# Antibody changes against an ATP-binding cassette domain

The surface covered by this antibody Fv lies mostly toward the C-terminal end of the target sequence, where helices and loops meet β-strands and hydrophobic side chains sit among polar and acidic ones. The target is an ATP-binding cassette domain-containing protein from an Actinomycetes bacterium, and the sequence shown may be just one domain of it. All structures and binding outcomes here are computed, and none has been measured.

Target sequence: MSLVLQGQVGRGEFSREVDVTVQHGEILAIVGENGSGKSTVLQTIAGIAALKSGRLSFDNVVWDEPITKIFTPAQDRHCGVVFQDLRLFPHLSLVANVAYGLRSSGMSKQEAHARAAQELTLVGLDELADRKPEQVSGGERQRVALARALVLRPPVLLLDEPFASVDVSSRQGLRDLLPSLVQGYQGSVVLVSHDPEDVQALATNILAFG

Starting design: VH: QVQLKQSDAELVKPGASVKISCKASGYKFTDSFLHWVKQKPEQGLDWIGYILPPLDSIKYNEKFKDKVTLTADKSSSTASMHLNSLTSEDSAVYFCKRKLRYLEYWGQGTTLTVSS VL: DILMTQSHKFMSTSVGDRVSITCKASQDISKSLAWYQQKPGRSPKVLIYSATNRQTGVPDRFTGSGSGTDFTLTISNVQSEDLTDYFCQQIRETPFTFGVGTKLELK

This is the structural model for those sequences.
């Protein structure tokens, strides 16, 4: 069972043919130069942008197919998304950031925080749970964003340049962490990156925009 | 099924250049890295470098940077390794290798003999 | 460069025995290690990936263990076809270096 995207992805006059399948437990890396359409693919899977033509499905459930007028709204796809700018809530603690989606789905404050604390342990930040995003490093903020995206156990995880602001030592921690987290929950992962060495270390499959 | 077919054995003189080819079939050539490995008799393996064909993204082991040039031809699904200024130390078996997730697919090897 | 050390170039064993081949990395490589078997005149064959995971089609008698810097390939109930060469390789960072190999021989 898999994420399948076959069709034209684009915005305005930009358009690119895409044919990808991402199995459960796989990490697809989309590589290429800036402006090649990598983020547009992520936005299309997430439901932020509409597919121009063709079909997007997950486990044979159609999310986007223009010819049949099917478009599942982003909130109903339940994708985990980590943006390049992370978008953590600066007024919330790390644990509250991770718990946010659980609370929004109706989970009690106590249960959501317990689950979020467990997720922070998985990314090695349990001792920093009460800190605010401004009180931790860029690499630590990135781990919080990953924990927040994963706490809901999304069927699809979308990562937009997650290594872009991470120093060398923090990058290695993410290289070790991400494969184990994906294997544990068996989700489909799409990673946008411009660094071939990080892609070589993490990706199970590669789509090159060149 | 994935196959990597390498060019035939070469016997060359010192100072010459040689190109060893690796033709891929059974997978999408543009969706994987291709690695090159050197093996001398009675010795271990040396990783030479990799190429990502559609981007010509190449990484060399510094040990081979001035000896080896890696190229790829997307239209023929063929990766190539050019070795220059050959000496007897370049006599070895050279392998190309593709890795898909946890599976590795190796070429059969190309024996290079540098002899006067 | 990460140096991979296989301390025994040759090891003697008998069919049916248990043998352990070791590999040491000069720095922490976590579980980013593969074990290879190579028979004469053949390409290397991956036996173990990610330090501990057996590749598809590899017999249960092959077991990988270790993390960090110290790694072991254990062959239980050695068969005659196992009397060949074994290499480790780190895939943590370029250059992706190999050990020099261990040749397993009949005692």
């Amino acid at each position: 069972m898999s994420l399948v995207l076959q069709g034209q992805v684009g915005r305005g006059e930009f358009s690119r043919e895409v044919d990808v399948t991402v199995q459960h437990g796989e990490i697809l890396a989309i590589v290429g130069e800036n402006g090649s359409g990598k983020s547009t693919v992520l936005q299309t899977i997430a439901g932020i942008a509409a597919l121009k033509s063709g079909r997007l499905s997950f486990d044979n459930v159609v999310w986007d197919e223009p010819i049949t007028k099917i478009f599942t709204p982003a909130q109903d796809r339940h994708c985990g998304v980590v943006f390049q700018d992370l978008r953590l809530f600066p007024h919330l603690s790390l644990v509250a950031n991770v718990a946010y989606g659980l609370r929004s789905s109706g989970m009690s404050k106590q249960e959501a925080h317990a689950r979020a604390a467990q997720e922070l342990t998985l990314v090695g930040l349990d001792e920093l749970a009460d800190r605010k995003p401004e009180q931790v490093s860029g690499g630590e903020r990135q781990r919080v964003a990953l924990a927040r995206a994963l706490v809901l156990r999304p069927p699809v995880l979308l990562l937009d340049e997650p290594f872009a602001s991470v120093d060398v030592s923090s990058r290695q921690g993410l290289r070790d962490l991400l494969p184990s987290l994906v294997q544990g929950y068996q989700g489909s992962v799409v990673l946008v990156s411009h660094d071939p060495e990080d892609v070589q270390a993490l990706a199970t499959n590669i789509l090159a925009f060149g | 099924q994935v196959q990597l077919k390498q060019s035939d054995a070469e016997l060359v003189k010192p100072g010459a250049s040689v190109k060893i080819s690796c033709k891929a079939s059974g997978y999408k050539f543009t969706d994987s890295f291709l690695h090159w490995v050197k093996q001398k008799p009675e010795q271990g393996l040396d990783w030479i470098g990799y190429i990502l064909p559609p981007l010509d993204s190449i990484k060399y082991n510094e040990k081979f940077k001035d000896k080896v040039t890696l190229t790829a031809d997307k239209s023929s699904s063929t990766a190539s390794m050019h070795l220059n200024s050959l000496t007897s130390e370049d006599s070895a078996v050279y392998f190309c290798k593709r890795k898909l997730r946890y599976l590795e697919y190796w070429g059969q090897g190309t024996t290079l003999t540098v002899s006067s | 460069d990460i140096l991979m050390t296989q301390s025994h170039k040759f090891m003697s064993t008998s069919v049916g025995d248990r043998v352990s081949i070791t590999c040491k990395a000069s720095q922490d490589i976590s579980k980013s290690l593969a074990w290879y078997q190579q028979k004469p005149g053949r390409s290397p064959k991956v036996l173990i990936y990610s330090a501990t995971n057996r590749q598809t089609g590899v017999p249960d008698r092959f077991t990988g263990s270790g993390s960090g810097t110290d790694f072991t390939l254990t062959i239980s109930n050695v068969q005659s076809e196992d009397l060949t060469d074994y290499f480790c390789q780190q895939i943590r960072e370029t250059p992706f270096t190999f050990g020099v190999g261990t040749k397993l021989e009949l005692k």

Numbering is sequential along each chain. Antibody residues are labelled heavy or light, and all others belong to the target.

At the start, heavy Phe33 rests on the helical residues Pro196, Val199 and Gln200. The heavy CDR2 loop spans Val31, Gly32, Pro196 and Ala208, and heavy Arg101 in CDR3 lies against Thr204. Light Phe96 meets Gln200, while light Arg92 reaches Gln172 and Asp176 on another helix. Each candidate is made from, and compared with, the best design so far, called the incumbent.

## Heavy Ser57Lys

Heavy Ser57, in CDR2, sits against the target's Pro196. Replacing it with lysine is predicted to improve binding, and the candidate becomes the incumbent.

The lysine keeps the Pro196 contact without picking up another partner. Its longer chain may cover the proline ring better, and a positive charge may suit the neighbourhood of Glu197, but the contacts alone do not explain the gain.

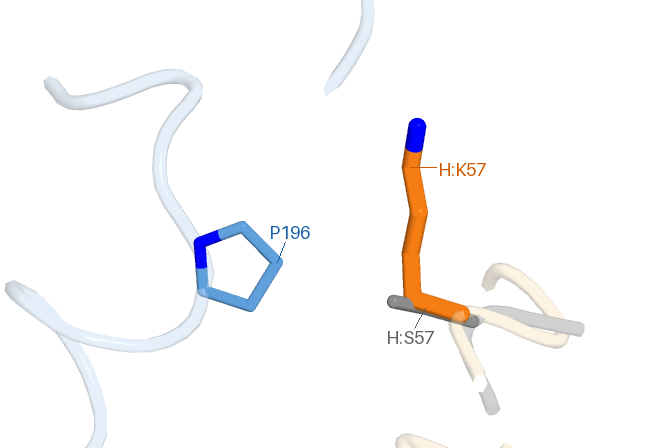
Heavy Ser57Lys beside Pro196, with the old side chain in gray, the new one in orange and target residues in blue. These views use one predicted model apiece and draw its polar contacts as dashes; the text follows the consensus of the predictions, so the two can differ.

## Heavy Asp31Tyr

Heavy Asp31, in CDR1, only grazes Ile206 on a target strand. With tyrosine here, the design is expected to be a much weaker binder, and the aspartate stays.

The complex can no longer be modelled with confidence, so there are no reliable new contacts to read. A large ring may not fit beside the strand, though that is conjecture.

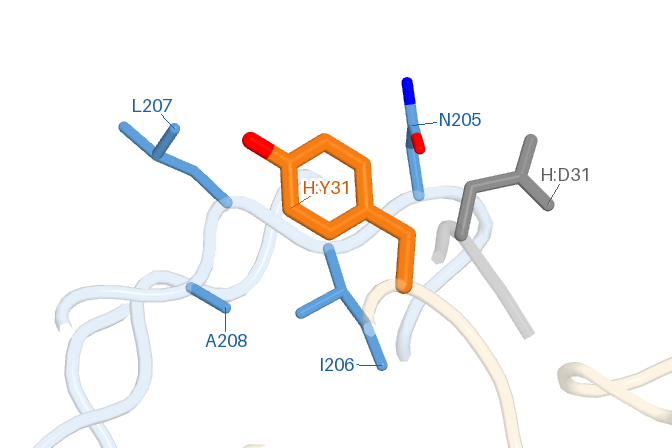
Heavy Asp31Tyr with target residues Asn205, Ile206, Leu207 and Ala208.

## Light Arg92Lys

Light Arg92, in CDR3, leans on Gln172 and forms a salt bridge with Asp176. The change to lysine is predicted to be neutral and is not kept.

The lysine loses the salt bridge and merely brushes Gln172 and Arg175. Meanwhile, light Ser30 gains a hydrogen bond to Asp176, and light Ser32 gains one to Gln172. These may offset the loss, suggesting that this helix accepts more than one arrangement of polar partners.

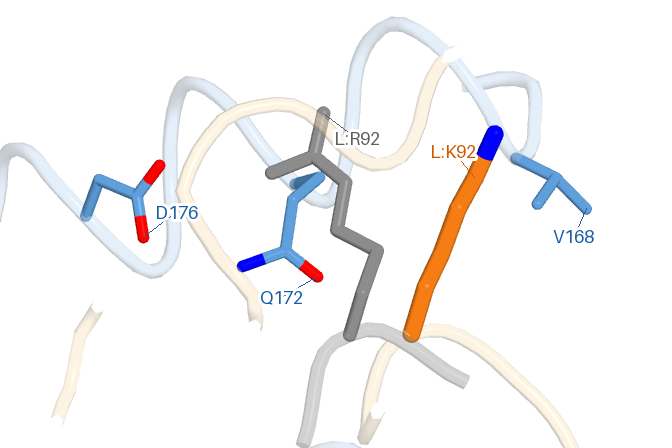
Light Arg92Lys with target residues Val168, Gln172 and Asp176.

## Heavy Tyr50Thr

Heavy Tyr50, at the start of CDR2, makes glancing contact with Pro196, Glu197 and Gln200. The threonine candidate ranks far worse, leaving the incumbent in place.

No dependable binding arrangement emerges for it. Threonine retains a hydroxyl but has much less reach and bulk, so the tyrosine may fill space or support neighbouring loops more than its faint contacts imply.

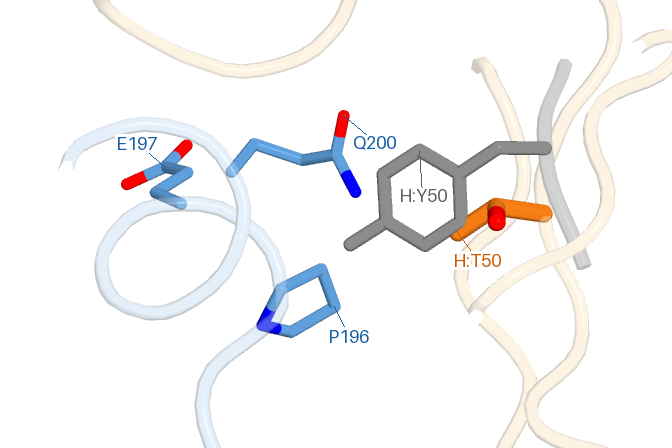
Heavy Tyr50Thr with target residues Pro196, Glu197 and Gln200.

## Heavy Leu52Phe

Heavy Leu52, also in CDR2, just reaches Ile206. With phenylalanine in its place, the modelled interaction gets stronger, and the change is carried forward.

The ring settles against Val31, Pro196, Val199 and Ile206, a hydrophobic patch shared between the strands and a helix. Heavy Pro54 also shifts its contact from Ala208 to Val31. The likely benefit is that phenylalanine covers nonpolar surface that leucine largely leaves unused.

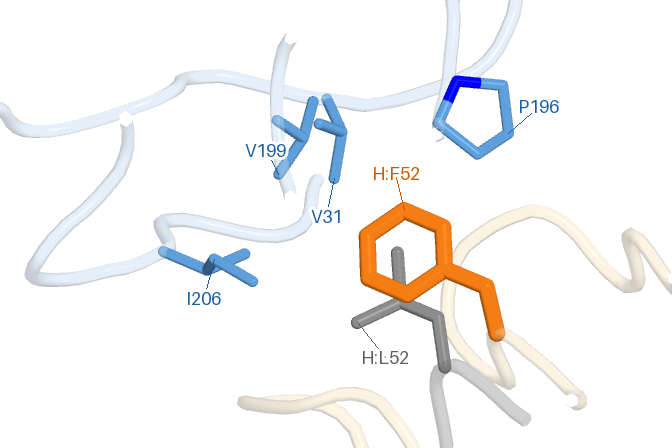
Heavy Leu52Phe with target residues Val31, Pro196, Val199 and Ile206.

## Heavy Leu55Lys

In the incumbent, heavy Leu55 in CDR2 lies across Val31, Gly32 and His194. Lysine at this position is predicted to impair binding severely, so the leucine remains.

Only a marginal contact with Gly32 survives. Heavy Tyr50 loses the hydrogen bond it makes to Glu197 in the incumbent, and light Phe96 comes away from Gln200, although heavy Arg101 gains a main-chain hydrogen bond with Gln200. A charged, flexible side chain is probably a poor cover for this largely nonpolar spot, and the disturbance appears to spread.

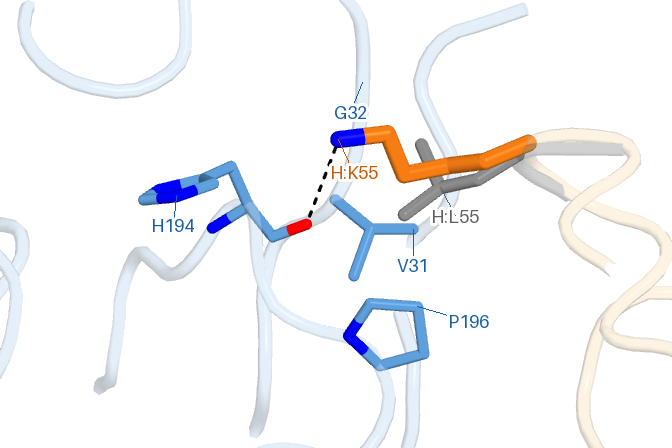
Heavy Leu55Lys with target residues Val31, Gly32, His194 and Pro196.

## Heavy Phe33Ile

Heavy Phe33, in CDR1, contacts Pro196, Val199 and Gln200. The isoleucine candidate is expected to be a stronger binder and takes over as the incumbent.

Isoleucine itself retains only Gln200, but its neighbours rearrange. Heavy Asp31 closes on Ile206, heavy Pro54 regains Ala208, and heavy Lys57 hydrogen-bonds to the backbone of His194. In exchange, heavy Phe52 loses Val199, heavy Leu55 loses Val31 and light Phe96 loosens from Gln200. The smaller side chain may let the surrounding loops seat better, a reminder that one residue's contacts are an incomplete guide to its value.

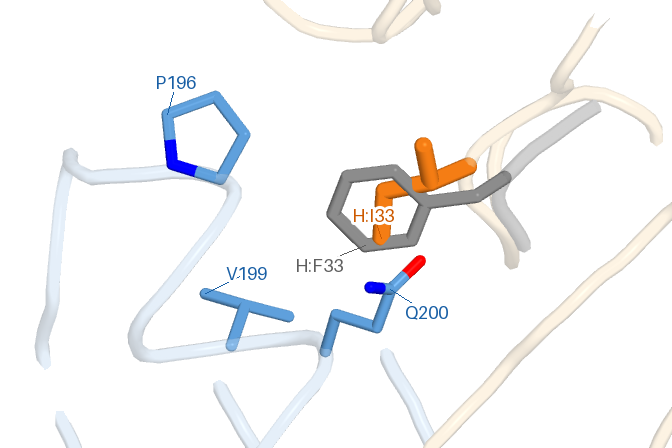
Heavy Phe33Ile with target residues Pro196, Val199 and Gln200.

## Heavy Ile33Phe + light Thr94Tyr

This candidate restores phenylalanine at heavy 33, where isoleucine touches Gln200, and puts tyrosine at light 94 in CDR3, where threonine skims Glu197. The pair ranks worse, and neither change is adopted.

Heavy Phe33 recovers Pro196 and Val199, while light Tyr94 lies against Glu197 and hydrogen-bonds to it and to Gln200. Heavy Phe52 and Leu55 also gain contacts, but heavy Tyr50 withdraws from Pro196 and Glu197, and heavy Asp31 from Ile206. The added rings may crowd heavy Tyr50. The result fits the earlier preference for isoleucine, but the effect of light Tyr94 alone is unknown.

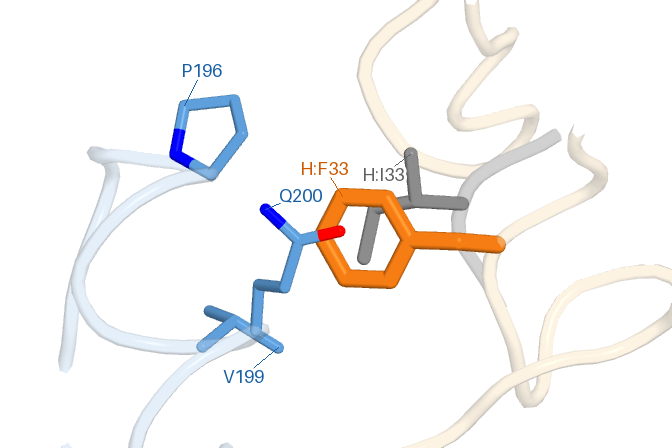
Heavy Ile33Phe with target residues Pro196, Val199 and Gln200.

## Heavy Ser32Tyr

Heavy Ser32, in CDR1, sits at the fringe of Ile206. A tyrosine here is predicted to be deleterious, and the serine is retained.

The ring does make fuller contact with Ile206, so the contacts do not account for the decline. One possibility is that the extra bulk strains the loop.

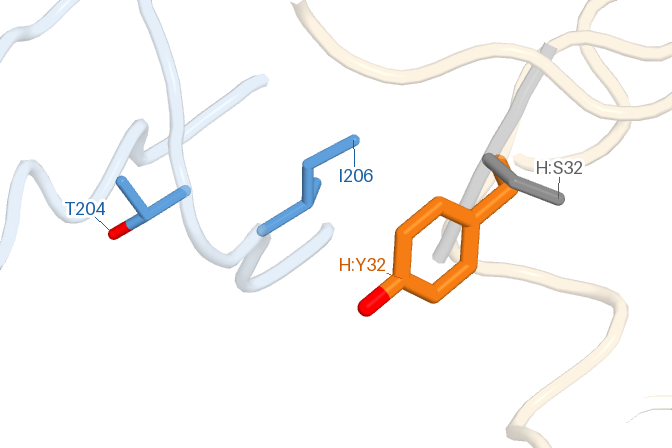
Heavy Ser32Tyr with target residues Thr204 and Ile206.

## Heavy Tyr50His

Heavy Tyr50 now rests on Pro196 and Glu197 and hydrogen-bonds to the latter. When it becomes histidine, the modelled interaction gets much weaker, and the incumbent stands.

Histidine keeps only a faint contact with Glu197, and heavy Asp31 slips off Ile206. Taken with the threonine result, this suggests that neither a smaller ring nor a hydroxyl on a short side chain is enough. Tyrosine can both cover the proline and reach the carboxylate.

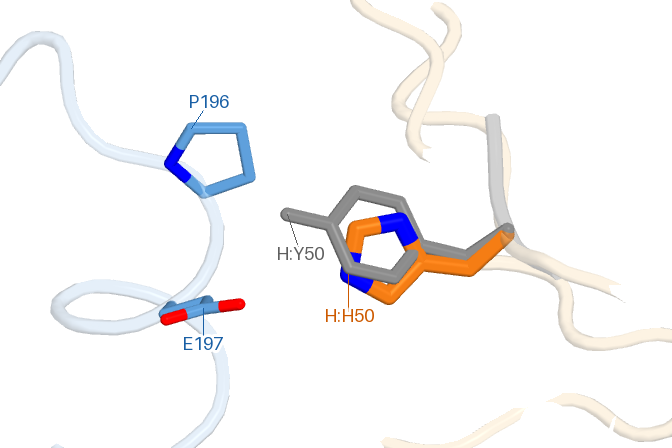
Heavy Tyr50His with target residues Pro196 and Glu197.

## Heavy Pro54His

Heavy Pro54, in CDR2, lies against the strand residues Val31 and Ala208. Histidine is predicted to impair binding sharply and is not carried forward.

It keeps both contacts, adds Phe209 and hydrogen-bonds to that residue's backbone. Heavy Asp31 also gains a bond to the backbone of Ala208, while light Arg92 loses a main-chain hydrogen bond to Gln172. These contacts hardly explain so large a drop. Proline's rigidity may help shape the loop, or the larger side chain may tilt the Fv.

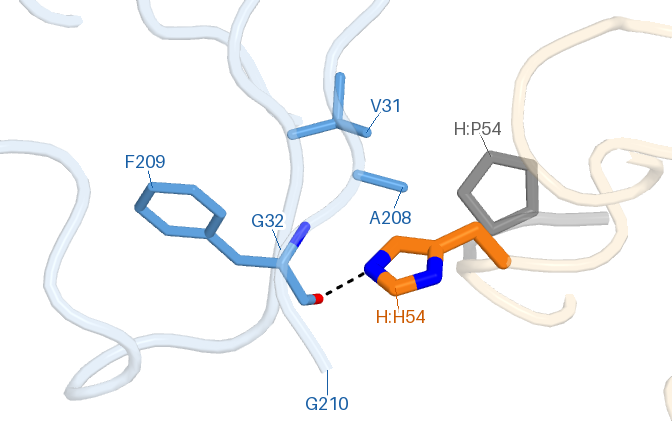
Heavy Pro54His with target residues Val31, Gly32, Ala208, Phe209 and Gly210.

## Heavy Asp31Asn + light Thr94Tyr

Heavy Asp31 is in contact with Ile206, and light Thr94 is at the edge of Glu197. Changing them to asparagine and tyrosine gives a design expected to be a weaker binder, so both are set aside.

Heavy Asn31 hydrogen-bonds to Asn205 and the backbone of Ile206. Light Tyr94 again lies against Glu197 and bonds to it. Heavy Phe52 regains Val199, and light Arg92 loses its main-chain bond to Gln172. The new contacts look reasonable and give no clear cause. Light Tyr94 is common to both lower-ranked pairs, which makes it a suspect without isolating it.

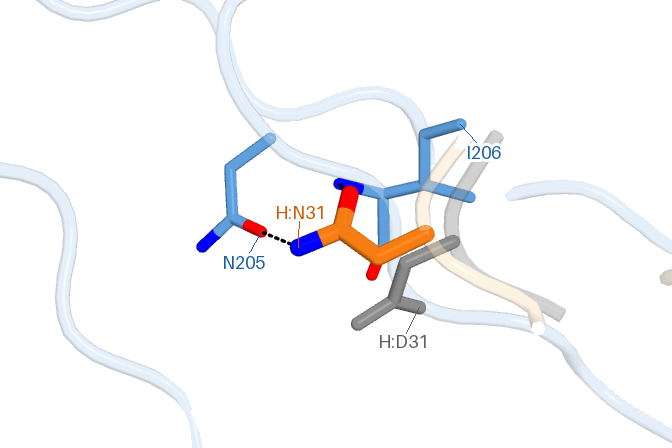
Heavy Asp31Asn with target residues Asn205 and Ile206.

## Heavy Leu100Phe

Heavy Leu100, in CDR3, nestles against Ala203, Thr204, Asn205 and Ile206, where a target loop runs into a strand. The phenylalanine candidate ranks far below the incumbent and is dropped.

The ring holds on to Thr204 alone. Heavy Pro54 loses Val31 and Ala208, and light Arg92 loses its main-chain bond to Gln172, though light Ser32 gains a bond to Asp176. This recess probably fits a branched leucine but not a broad, rigid ring, which may push the heavy chain away from the strands.

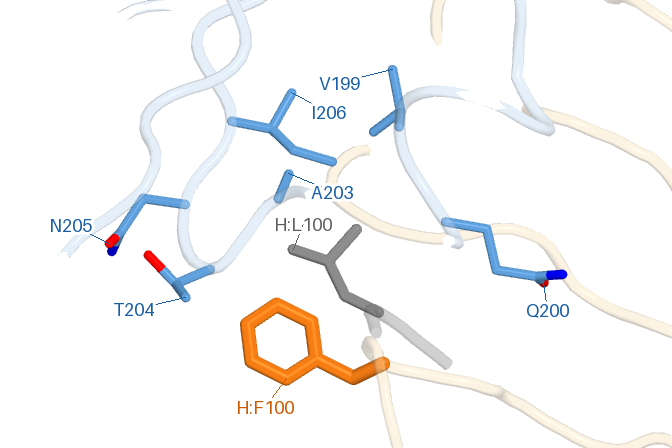
Heavy Leu100Phe with target residues Val199, Gln200 and Ala203 through Ile206.

## Heavy Asp31Asn + light Phe96Trp

Here asparagine again replaces heavy Asp31 beside Ile206, while tryptophan replaces light Phe96, a CDR3 residue only loosely in touch with Glu197 and Gln200. The combination is predicted to be beneficial, and both changes enter the incumbent.

Heavy Asn31 sits against Asn205 and hydrogen-bonds to it and to the Ile206 backbone. Light Trp96 lies against Glu197. Heavy Phe52 regains Val199 and light Ser32 bonds to Asp176, while light Arg92 gives up its main-chain bond to Gln172.

An amide can donate hydrogen bonds that a carboxylate cannot, and the larger indole may close a gap at Glu197. Neither change is tested alone, so the gain belongs to the pair. With heavy Asn31 present, however, light Phe96Trp is a better partner than light Thr94Tyr in these predictions.

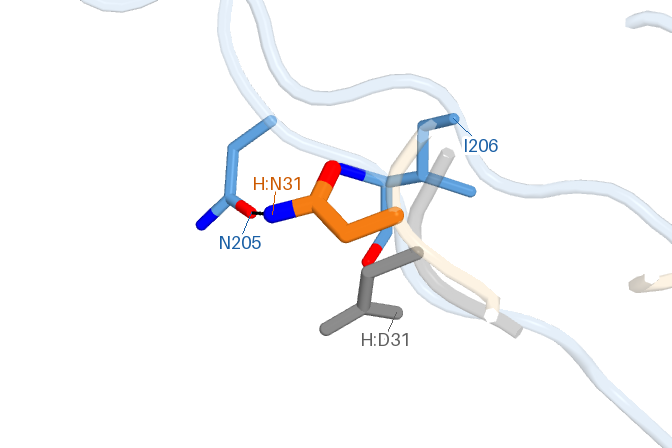
Heavy Asp31Asn with target residues Asn205 and Ile206.

## Light Ser32Asn

Light Ser32, in CDR1, hydrogen-bonds to Asp176. Asparagine leaves predicted binding essentially unchanged, and the incumbent keeps its serine.

The asparagine preserves that bond and adds contact with Gln172, while heavy Asn31 draws closer to Ile206. Either small hydrogen-bond donor seems adequate here.

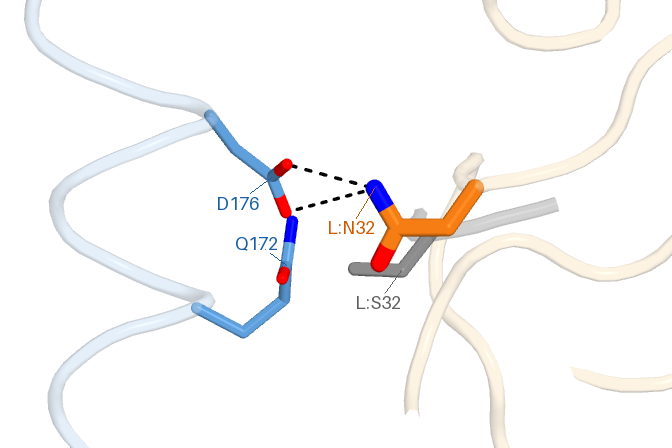
Light Ser32Asn with target residues Gln172 and Asp176.

## The resulting design

The best design overall carries heavy Asp31Asn + Phe33Ile + Leu52Phe + Ser57Lys together with light Phe96Trp. It ranks far better than the starting design, and its interface is predicted with confidence.

Final design: VH: QVQLKQSDAELVKPGASVKISCKASGYKFTNSILHWVKQKPEQGLDWIGYIFPPLDKIKYNEKFKDKVTLTADKSSSTASMHLNSLTSEDSAVYFCKRKLRYLEYWGQGTTLTVSS VL: DILMTQSHKFMSTSVGDRVSITCKASQDISKSLAWYQQKPGRSPKVLIYSATNRQTGVPDRFTGSGSGTDFTLTISNVQSEDLTDYFCQQIRETPWTFGVGTKLELK

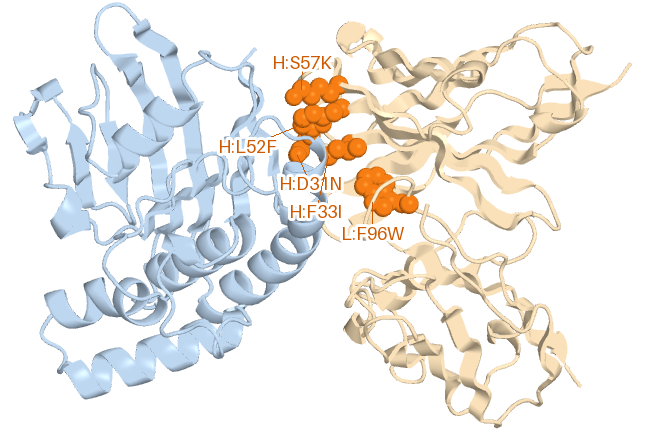
The whole final complex, with the target in pale blue, the binder in pale orange and side chains that differ from the start as orange spheres.

## What this target wants from a binder

The predictions favor close hydrophobic cover from the heavy chain, with side chains sized to each site. Phenylalanine at heavy 52 spans Val31, Pro196, Val199 and Ile206. Leucine suits heavy 100, against Val199, Ala203, Thr204 and Ile206, and heavy 55, over Gly32 and His194. Proline is preferred at heavy 54 beside Val31, and isoleucine over phenylalanine at heavy 33 beside Gln200.

Around Glu197, the models favor tyrosine at heavy 50, supplying both a ring and a hydrogen bond. Heavy Lys59 forms a salt bridge with the same glutamate, and heavy Lys57 reaches Pro196 and the His194 backbone. Light Trp96 at Glu197 and heavy Asn31 at the Asn205–Ile206 strand are supported as a pair. Heavy His35, Lys99 and Arg101 surround Gln200 in the final model, but they are never varied. The helix bearing Gln172 and Asp176 appears more tolerant, accepting arginine or lysine at light 92 and serine or asparagine at light 32.

The predictions argue against tyrosine at heavy 31 or 32, phenylalanine at heavy 100, histidine at heavy 54, lysine at heavy 55 and shorter replacements for heavy Tyr50. Light Tyr94 deserves caution, although it is only seen in combination. Above all, the predictions favor new contacts that leave the neighbouring loops well seated, since extra bulk often adds a local contact while the design as a whole ranks worse.